The binder covers a patch of ribosomal protein uL23 from Planctomycetota where an N-terminal stretch, the end of a helix with its following loop, and the C-terminal tail come together, mixing hydrophobic and charged side chains.

Target sequence: MRDPRQIVLRPLLNEKGELLKQRVRAYPFEVAVSATKIEIRNAIEQIFDNVKVVAVRTMMRKGKMRRLRYKTGRTRHWKRALVFLSPDSTIDM

Starting nanobody (VHH) sequence: QVQLVESGGALVQPGGSLRLSCAASGFTLKNAKLRWYRQAPGKEREWVAGMDMYLNLASYEDSVKGRFTISRDDARNTVYLQMNSLKPEDTAVYYCNVEDSGNYWGQGTQVTVSS

Predicted complex (target, then binder):
Amino acid sequence: MRDPRQIVLRPLLNEKGELLKQRVRAYPFEVAVSATKIEIRNAIEQIFDNVKVVAVRTMMRKGKMRRLRYKTGRTRHWKRALVFLSPDSTIDM
Amino acid sequence: QVQLVESGGALVQPGGSLRLSCAASGFTLKNAKLRWYRQAPGKEREWVAGMDMYLNLASYEDSVKGRFTISRDDARNTVYLQMNSLKPEDTAVYYCNVEDSGNYWGQGTQVTVSS
């Protein structure tokens, strides 16, 4: 099993306002592009004590277009995950 | 040599507040997983709260949610547990546990909530 820190990379602070407004038990993270929903669930449950994941939604996000010295390219694609927790579980973002 | 030292335990009245400290030496807390446990007389040690220091995110046991808050001071290599609205059932020895390349425990600090 991969190290959970190789799967869950960082919380997405820009999504915090949406969570505060809704309180729908959805927590956004950047995750490894290669991570599966099962790996994300397992990583979150290993990282945080006393939490249960009920669903994971993933979406790929495009990087920014940039002109590099000798080529035009997009900065790296990244994967966003929304992690849904059971009603008894919370993460303090 | 790795060492964790809890401090800040005291006698306090119900409804009072207290801040515990967990200071680390011999390693940096910055990316560790830090947990607070407590053990009341005659009971098993129970998990209270934890923080993944790398992600900077905390979680709490149900009975302390909204009353206890973990915070950190990376410059002092210290983590705090702010305990508000204290109740007699919060009486216990509080322990700091850190998981990094090893699993380390402090000696504990006594918190007593009583009239």
């Amino acid at each position: 099993m991969r190290d959970p820190r190789q799967i869950v990379l960082r919380p997405l602070l820009n999504e915090k306002g949406e969570l505060l407004k809704q309180r729908v038990r959805a927590y956004p993270f950047e995750v490894a592009v290669s991570a599966t929903k099962i790996e994300i669930r397992n990583a979150i449950e290993q990282i945080f004590d006393n939490v249960k994941v009920v669903a994971v939604r993933t979406m790929m996000r495009k990087g920014k277009m940039r002109r590099l010295r000798y080529k035009t390219g997009r900065t790296r694609h990244w994967k966003r995950a929304l992690v849904f927790l059971s009603p008894d579980s919370t993460i303090d973002m | 040599q790795v060492q964790l030292v809890e401090s800040g335990g005291a006698l306090v009245q119900p409804g009072g507040s207290l801040r515990l400290s967990c200071a680390a030496s011999g390693f940096t807390l910055k990316n560790a997983k830090l947990r607070w446990y407590r053990q009341a007389p005659g009971k098993e040690r129970e998990w209270v709260a934890g923080m993944d220091m790398y992600l900077n995110l905390a979680s709490y046991e149900d009975s302390v949610k909204g009353r206890f808050t973990i915070s950190r001071d990376d410059a002092r290599n210290t983590v705090y547990l702010q305990m508000n609205s204290l109740k007699p059932e919060d009486t216990a020895v509080y322990y700091c546990n850190v998981e990094d390349s090893g699993n380390y425990w402090g000696q504990g600090t006594q918190v007593t909530v009583s009239s």

Residues are numbered sequentially along each chain, not by an antibody scheme. All structures are predicted, and every statement about binding is computed from them rather than measured. Each step tests one binder mutation against the parent sequence, the best design so far.

## Step 1: N31D

N31, in CDR1, hydrogen-bonds through its backbone to target R5. With aspartate here, predicted affinity is essentially unchanged, and the parent sequence stays. The bond persists, as expected of a contact that does not use the side chain.

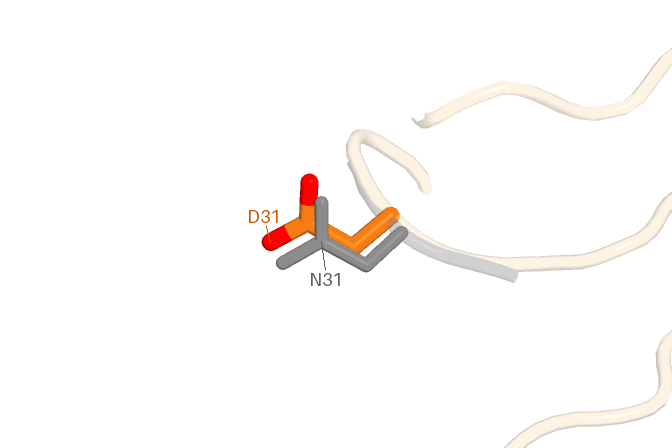
N31D, with the old side chain in gray and the new in orange; target residues, blue in close-ups, are too distant to appear here. Dashes in these pictures mark polar contacts in a single prediction; the text counts only contacts that most of the models share.

## Step 2: A32T

The neighboring A32 only grazes target R5. Threonine leaves the design about as likely to bind, by the model, and is not kept. T32 gains a backbone hydrogen bond to R5, while framework K65 loses one to the backbone of target D88, so the changes may cancel.

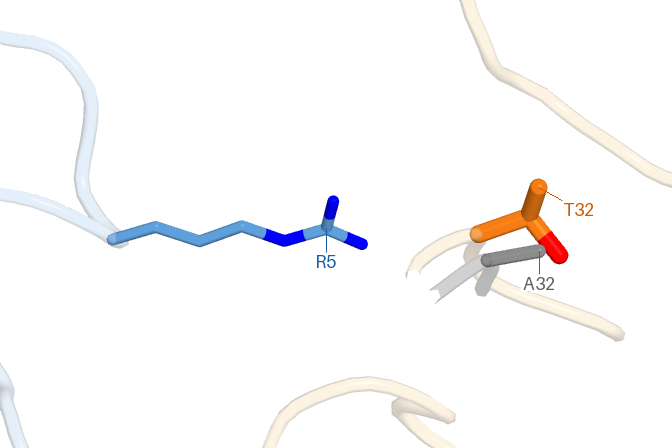
A32T beside target R5.

## Step 3: Y54F

Y54, in CDR2, rests against target R5. Removing its hydroxyl is predicted to boost binding, and Y54F enters the parent sequence. F54 still lies against R5, consistent with the ring supplying the useful contact. The binder's K65 loses its bond to target D88, and the contacts do not explain the gain.

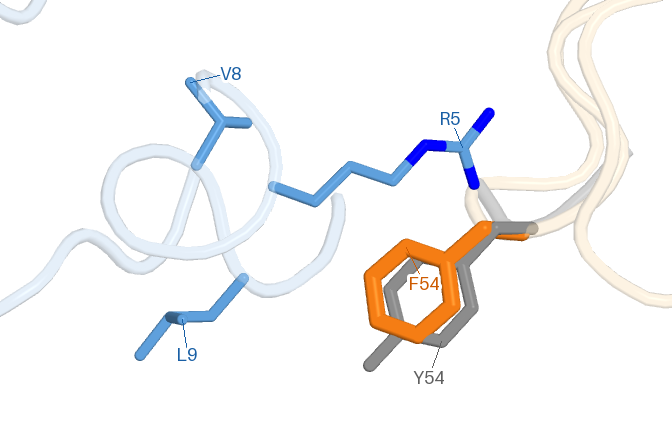
Y54F with target R5, V8 and L9.

## Step 4: L55F

In the new parent sequence, CDR2 residue L55 touches target V8 and I47. Predicted affinity is much lower with phenylalanine, and leucine stays. The model cannot place this variant reliably, so the cause is uncertain; the ring may disturb the packing without adding a compensating interaction.

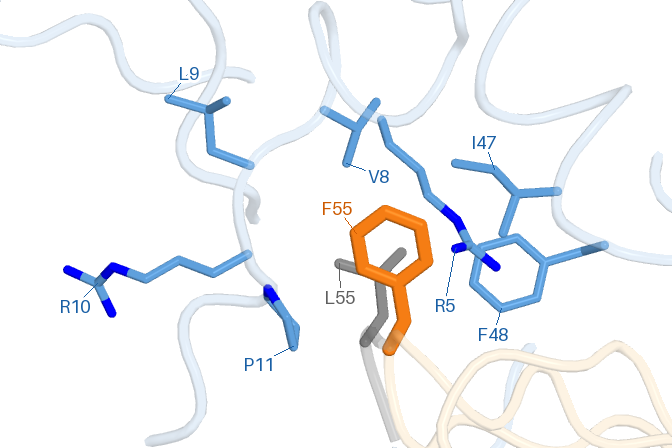
L55F among target R5, V8, R10, I47 and F48.

## Step 5: K33N

K33, in CDR1, forms a salt bridge with target D49 and a hydrogen bond to the backbone of target I47. The asparagine variant is far less likely to bind, by the model, and is discarded. No dependable complex emerges. Short and neutral, asparagine cannot form the salt bridge and probably falls short of I47.

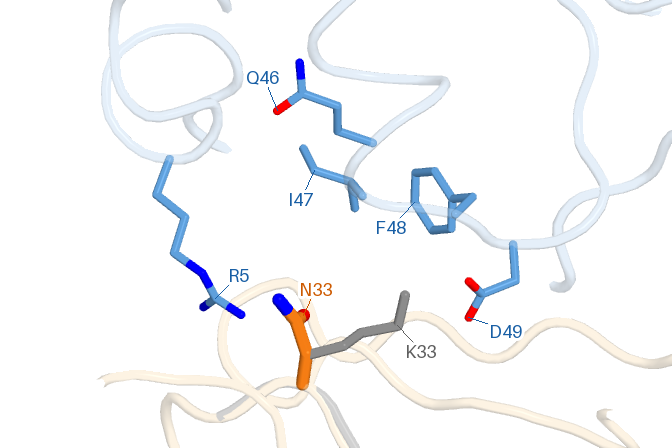
K33N laid onto the parent's pose, near target Q46, I47 and D49.

## Step 6: D52N

D52, in CDR2, makes a salt bridge with target R5 and contacts target I47. Swapping the acid for its amide is predicted to diminish binding sharply, so aspartate is retained. The variant's placement is uncertain. Because the two side chains are nearly the same size, the lost charge is the likely cause.

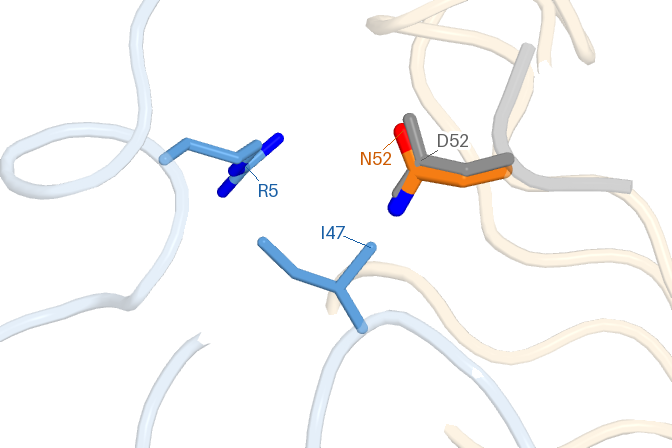
D52N with target R5 and I47.

## Step 7: A58P

A58, in CDR2, shares a backbone-to-backbone hydrogen bond with target D92. Proline makes predicted affinity much lower and is rejected. No reliable binding mode is found. Proline lacks an amide hydrogen and restricts backbone geometry, and either property could break this pairing.

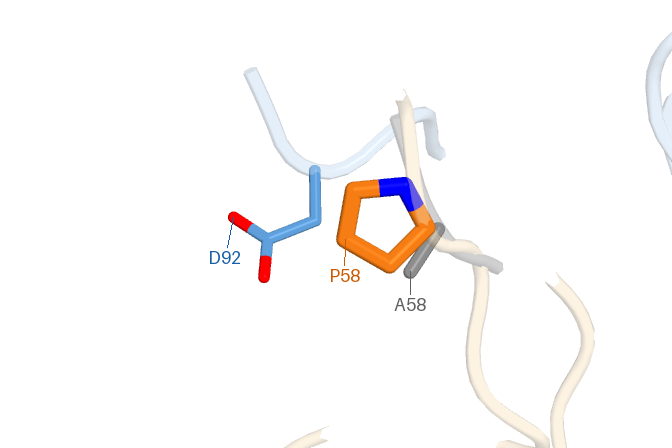
A58P opposite target D92.

## Step 8: S59E

S59, in CDR2, lightly brushes target D49 and T90. By the model, the design is much less likely to bind with glutamate, so serine remains. The complex is not predicted with confidence. A longer, negative side chain may crowd the site or be repelled by D49.

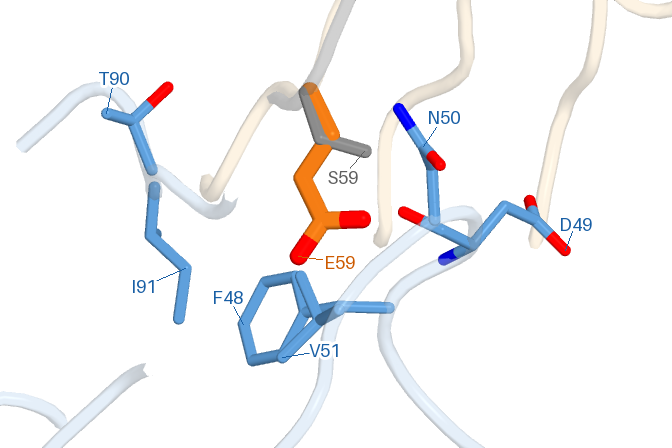
S59E laid onto the parent's pose, near target D49, N50, T90 and I91.

## Step 9: D52G

Glycine replaces D52, the binder's charged partner for target R5 and a contact for target I47. The mutation is predicted to diminish binding greatly and is dropped. The model settles on no clear pose. Glycine offers neither charge nor side-chain packing, and it may also loosen CDR2.

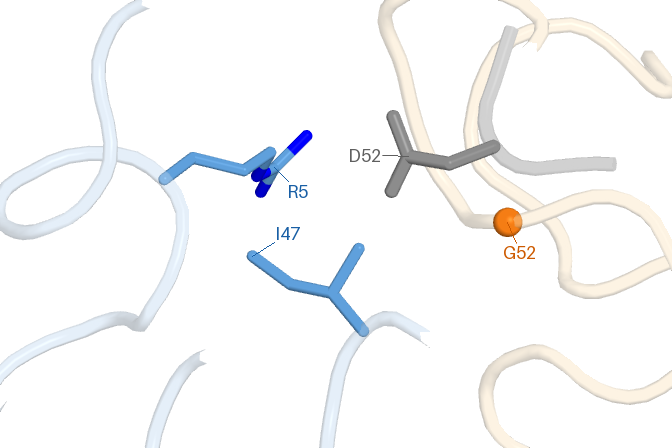
D52G with target R5 and I47.

## Step 10: L57F

L57, in CDR2, sits in a hydrophobic pocket formed by target P11, F29, F48, I91 and M93. With phenylalanine, predicted affinity is far lower, and the parent sequence stands. The variant cannot be positioned with confidence. Its broad, rigid ring is plausibly too much for the pocket.

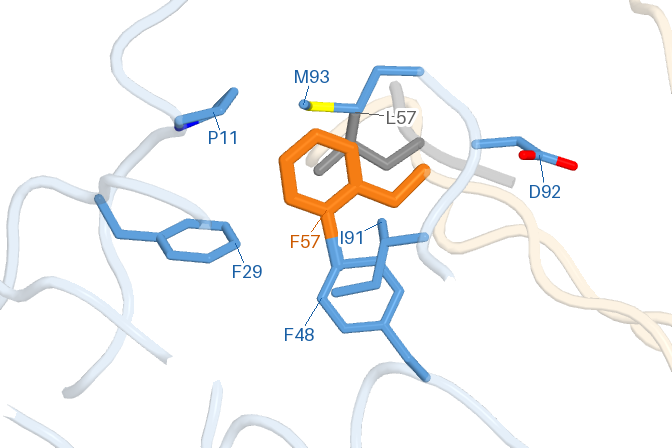
L57F among target P11, F29, F48, I91 and M93.

## Step 11: L57I

Isoleucine, an isomer of leucine, replaces L57 in the same pocket between target P11, F29, F48, I91 and M93. This variant is far less likely to bind, by the model, and is set aside. Its pose is unreliable. With size and hydrophobicity almost unchanged, branching next to the backbone probably spoils the fit.

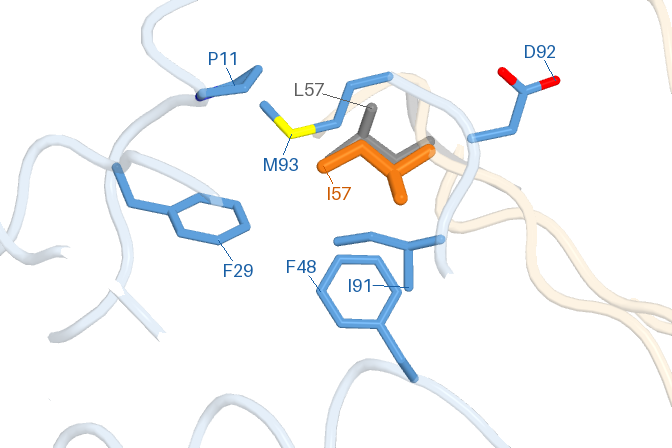
L57I among target P11, F29, F48, I91 and M93.

## Step 12: D52R

Arginine reverses the charge of D52, which pairs with target R5 and touches target I47. Predicted affinity is much lower, so D52 stays. No trustworthy complex results. A bulky cation would likely repel R5, and all three replacements at this position point to a need for negative charge.

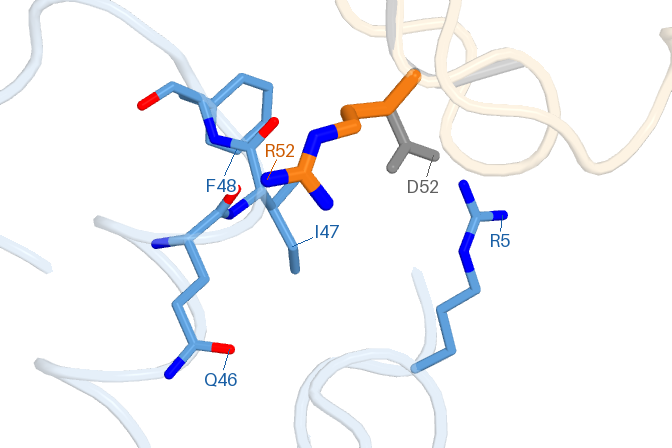
D52R laid onto the parent's pose, near target R5, Q46 and I47.

## Step 13: L57M

Methionine takes the place of L57 against target P11, F29, F48, I91 and M93. The mutation has no appreciable effect on predicted binding, and the parent sequence keeps leucine. M57 reaches the same pocket residues, and the binder's K65 regains its bond to the backbone of target D88. A flexible, unbranched chain can apparently adapt where phenylalanine and isoleucine cannot.

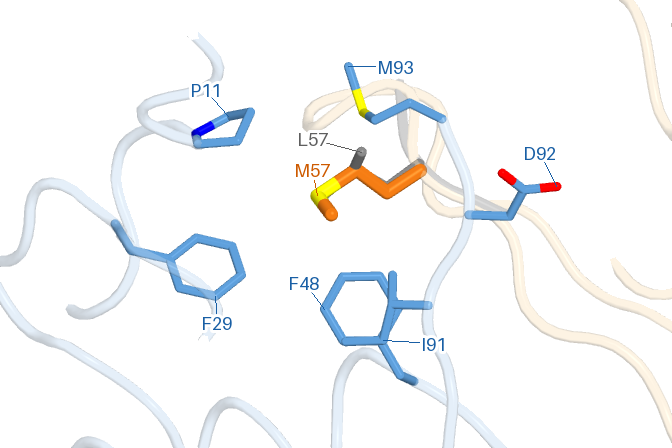
L57M among target P11, F29, F48, I91 and M93.

## Step 14: R35G

R35, in CDR1, lies against target D49 and forms a salt bridge with it. Glycine is predicted to diminish binding severely and is not adopted. The model finds no convincing arrangement of the chains. Together with K33N, this suggests that D49 needs both of its positive partners, although glycine could also destabilize the nanobody.

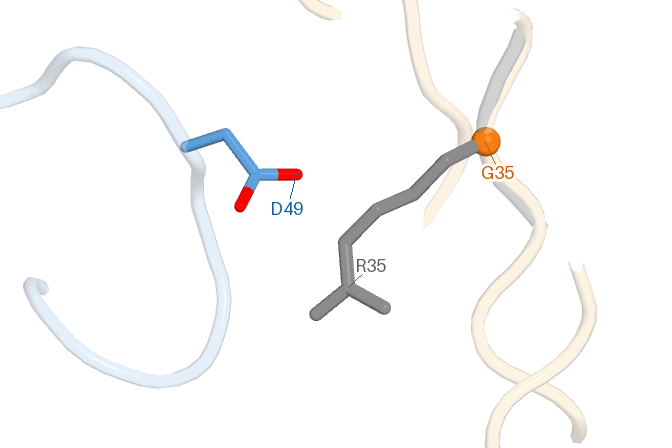
R35G laid onto the parent's pose, facing target D49.

## Step 15: S59N

Asparagine replaces S59, which makes only glancing contact with target D49 and T90. The design is now much more likely to bind, by the model, and S59N joins Y54F in the parent sequence. N59 hydrogen-bonds to the backbone of D49. Serine makes such a bond in the starting design but not in the Y54F parent, so the longer amide may hold it more securely, without the charge that glutamate brings.

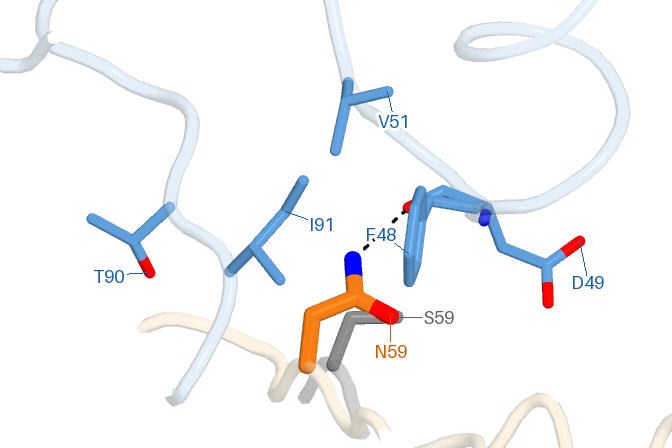
S59N with target F48, D49, V51, T90 and I91.

## Step 16: L55F

Phenylalanine is tested with N59 present, in a parent sequence whose L55 contacts target V8, R10, I47 and F48. Predicted affinity is again far lower, and the mutation is not kept. This time a pose is obtained: F55 touches R5, V8, R10 and I47 but no longer F48. The altered packing, with no new hydrogen bond, may account for the loss.

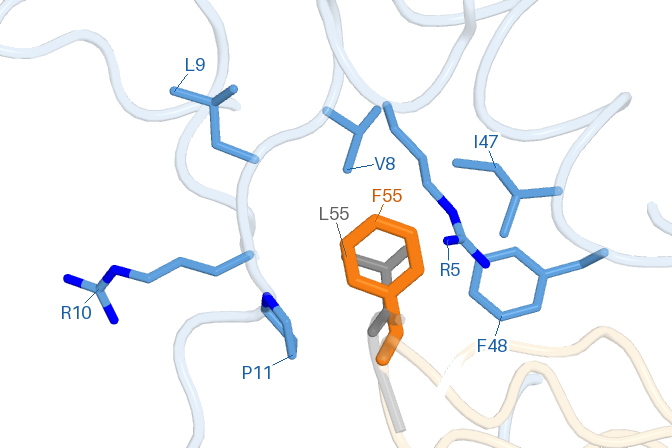
L55F in the N59 background, among target R5, V8, R10, I47 and F48.

## Step 17: L55Y

Tyrosine replaces L55, again starting from contacts with target V8, R10, I47 and F48. The mutation is predicted to boost binding and is carried forward. Y55 lies against R5, V8 and I47 and hydrogen-bonds to the backbone of V8. Tyrosine differs from phenylalanine only by a hydroxyl, so this bond probably anchors the ring and outweighs the lost R10 and F48 contacts.

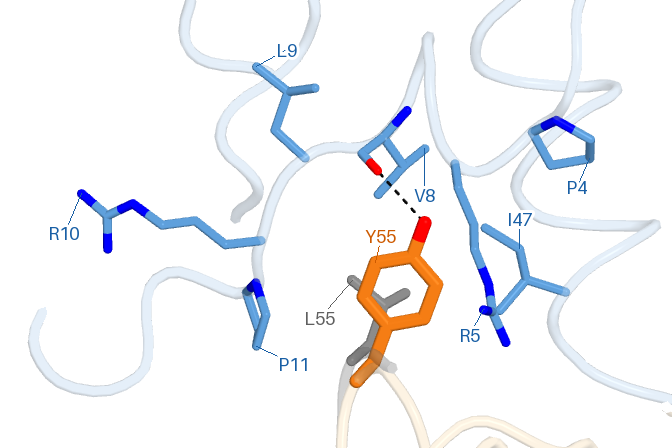
L55Y with target R5, V8, R10 and I47.

## The final design and the target's preferences

The best design combines Y54F, L55Y and S59N, all in CDR2. Its interface is predicted with confidence, and its predicted affinity is much higher than that of the starting nanobody.

Final sequence: QVQLVESGGALVQPGGSLRLSCAASGFTLKNAKLRWYRQAPGKEREWVAGMDMFYNLANYEDSVKGRFTISRDDARNTVYLQMNSLKPEDTAVYYCNVEDSGNYWGQGTQVTVSS

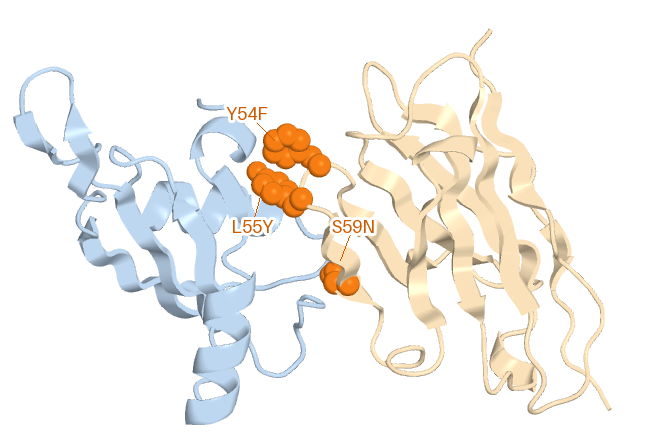
The final complex, with the target in pale blue, the binder in pale orange and the side chains that differ from the start as orange spheres.

The predictions favor complementary charges at two sites: binder D52 against target R5, and binder K33 and R35 against target D49. The target pocket of P11, F29, F48, I91 and M93 suits leucine or methionine at binder position 57. Around these anchors, the model prefers phenylalanine at 54 against R5, tyrosine at 55 to bond with the V8 backbone, and asparagine at 59 to bond with the D49 backbone. Position 58 should keep a backbone able to pair with target D92.

Positions 31 and 32 tolerate the mutations tried, without predicted benefit. The framework adds contacts that no mutation probes: W47 with target D49 and N50, Y60 with target D92, and K65 with target T90, while binder D62 sits near the like-charged target D88. The predictions argue against removing the charge at binder positions 33, 35 or 52, and against phenylalanine at 55, phenylalanine or isoleucine at 57, proline at 58 and glutamate at 59.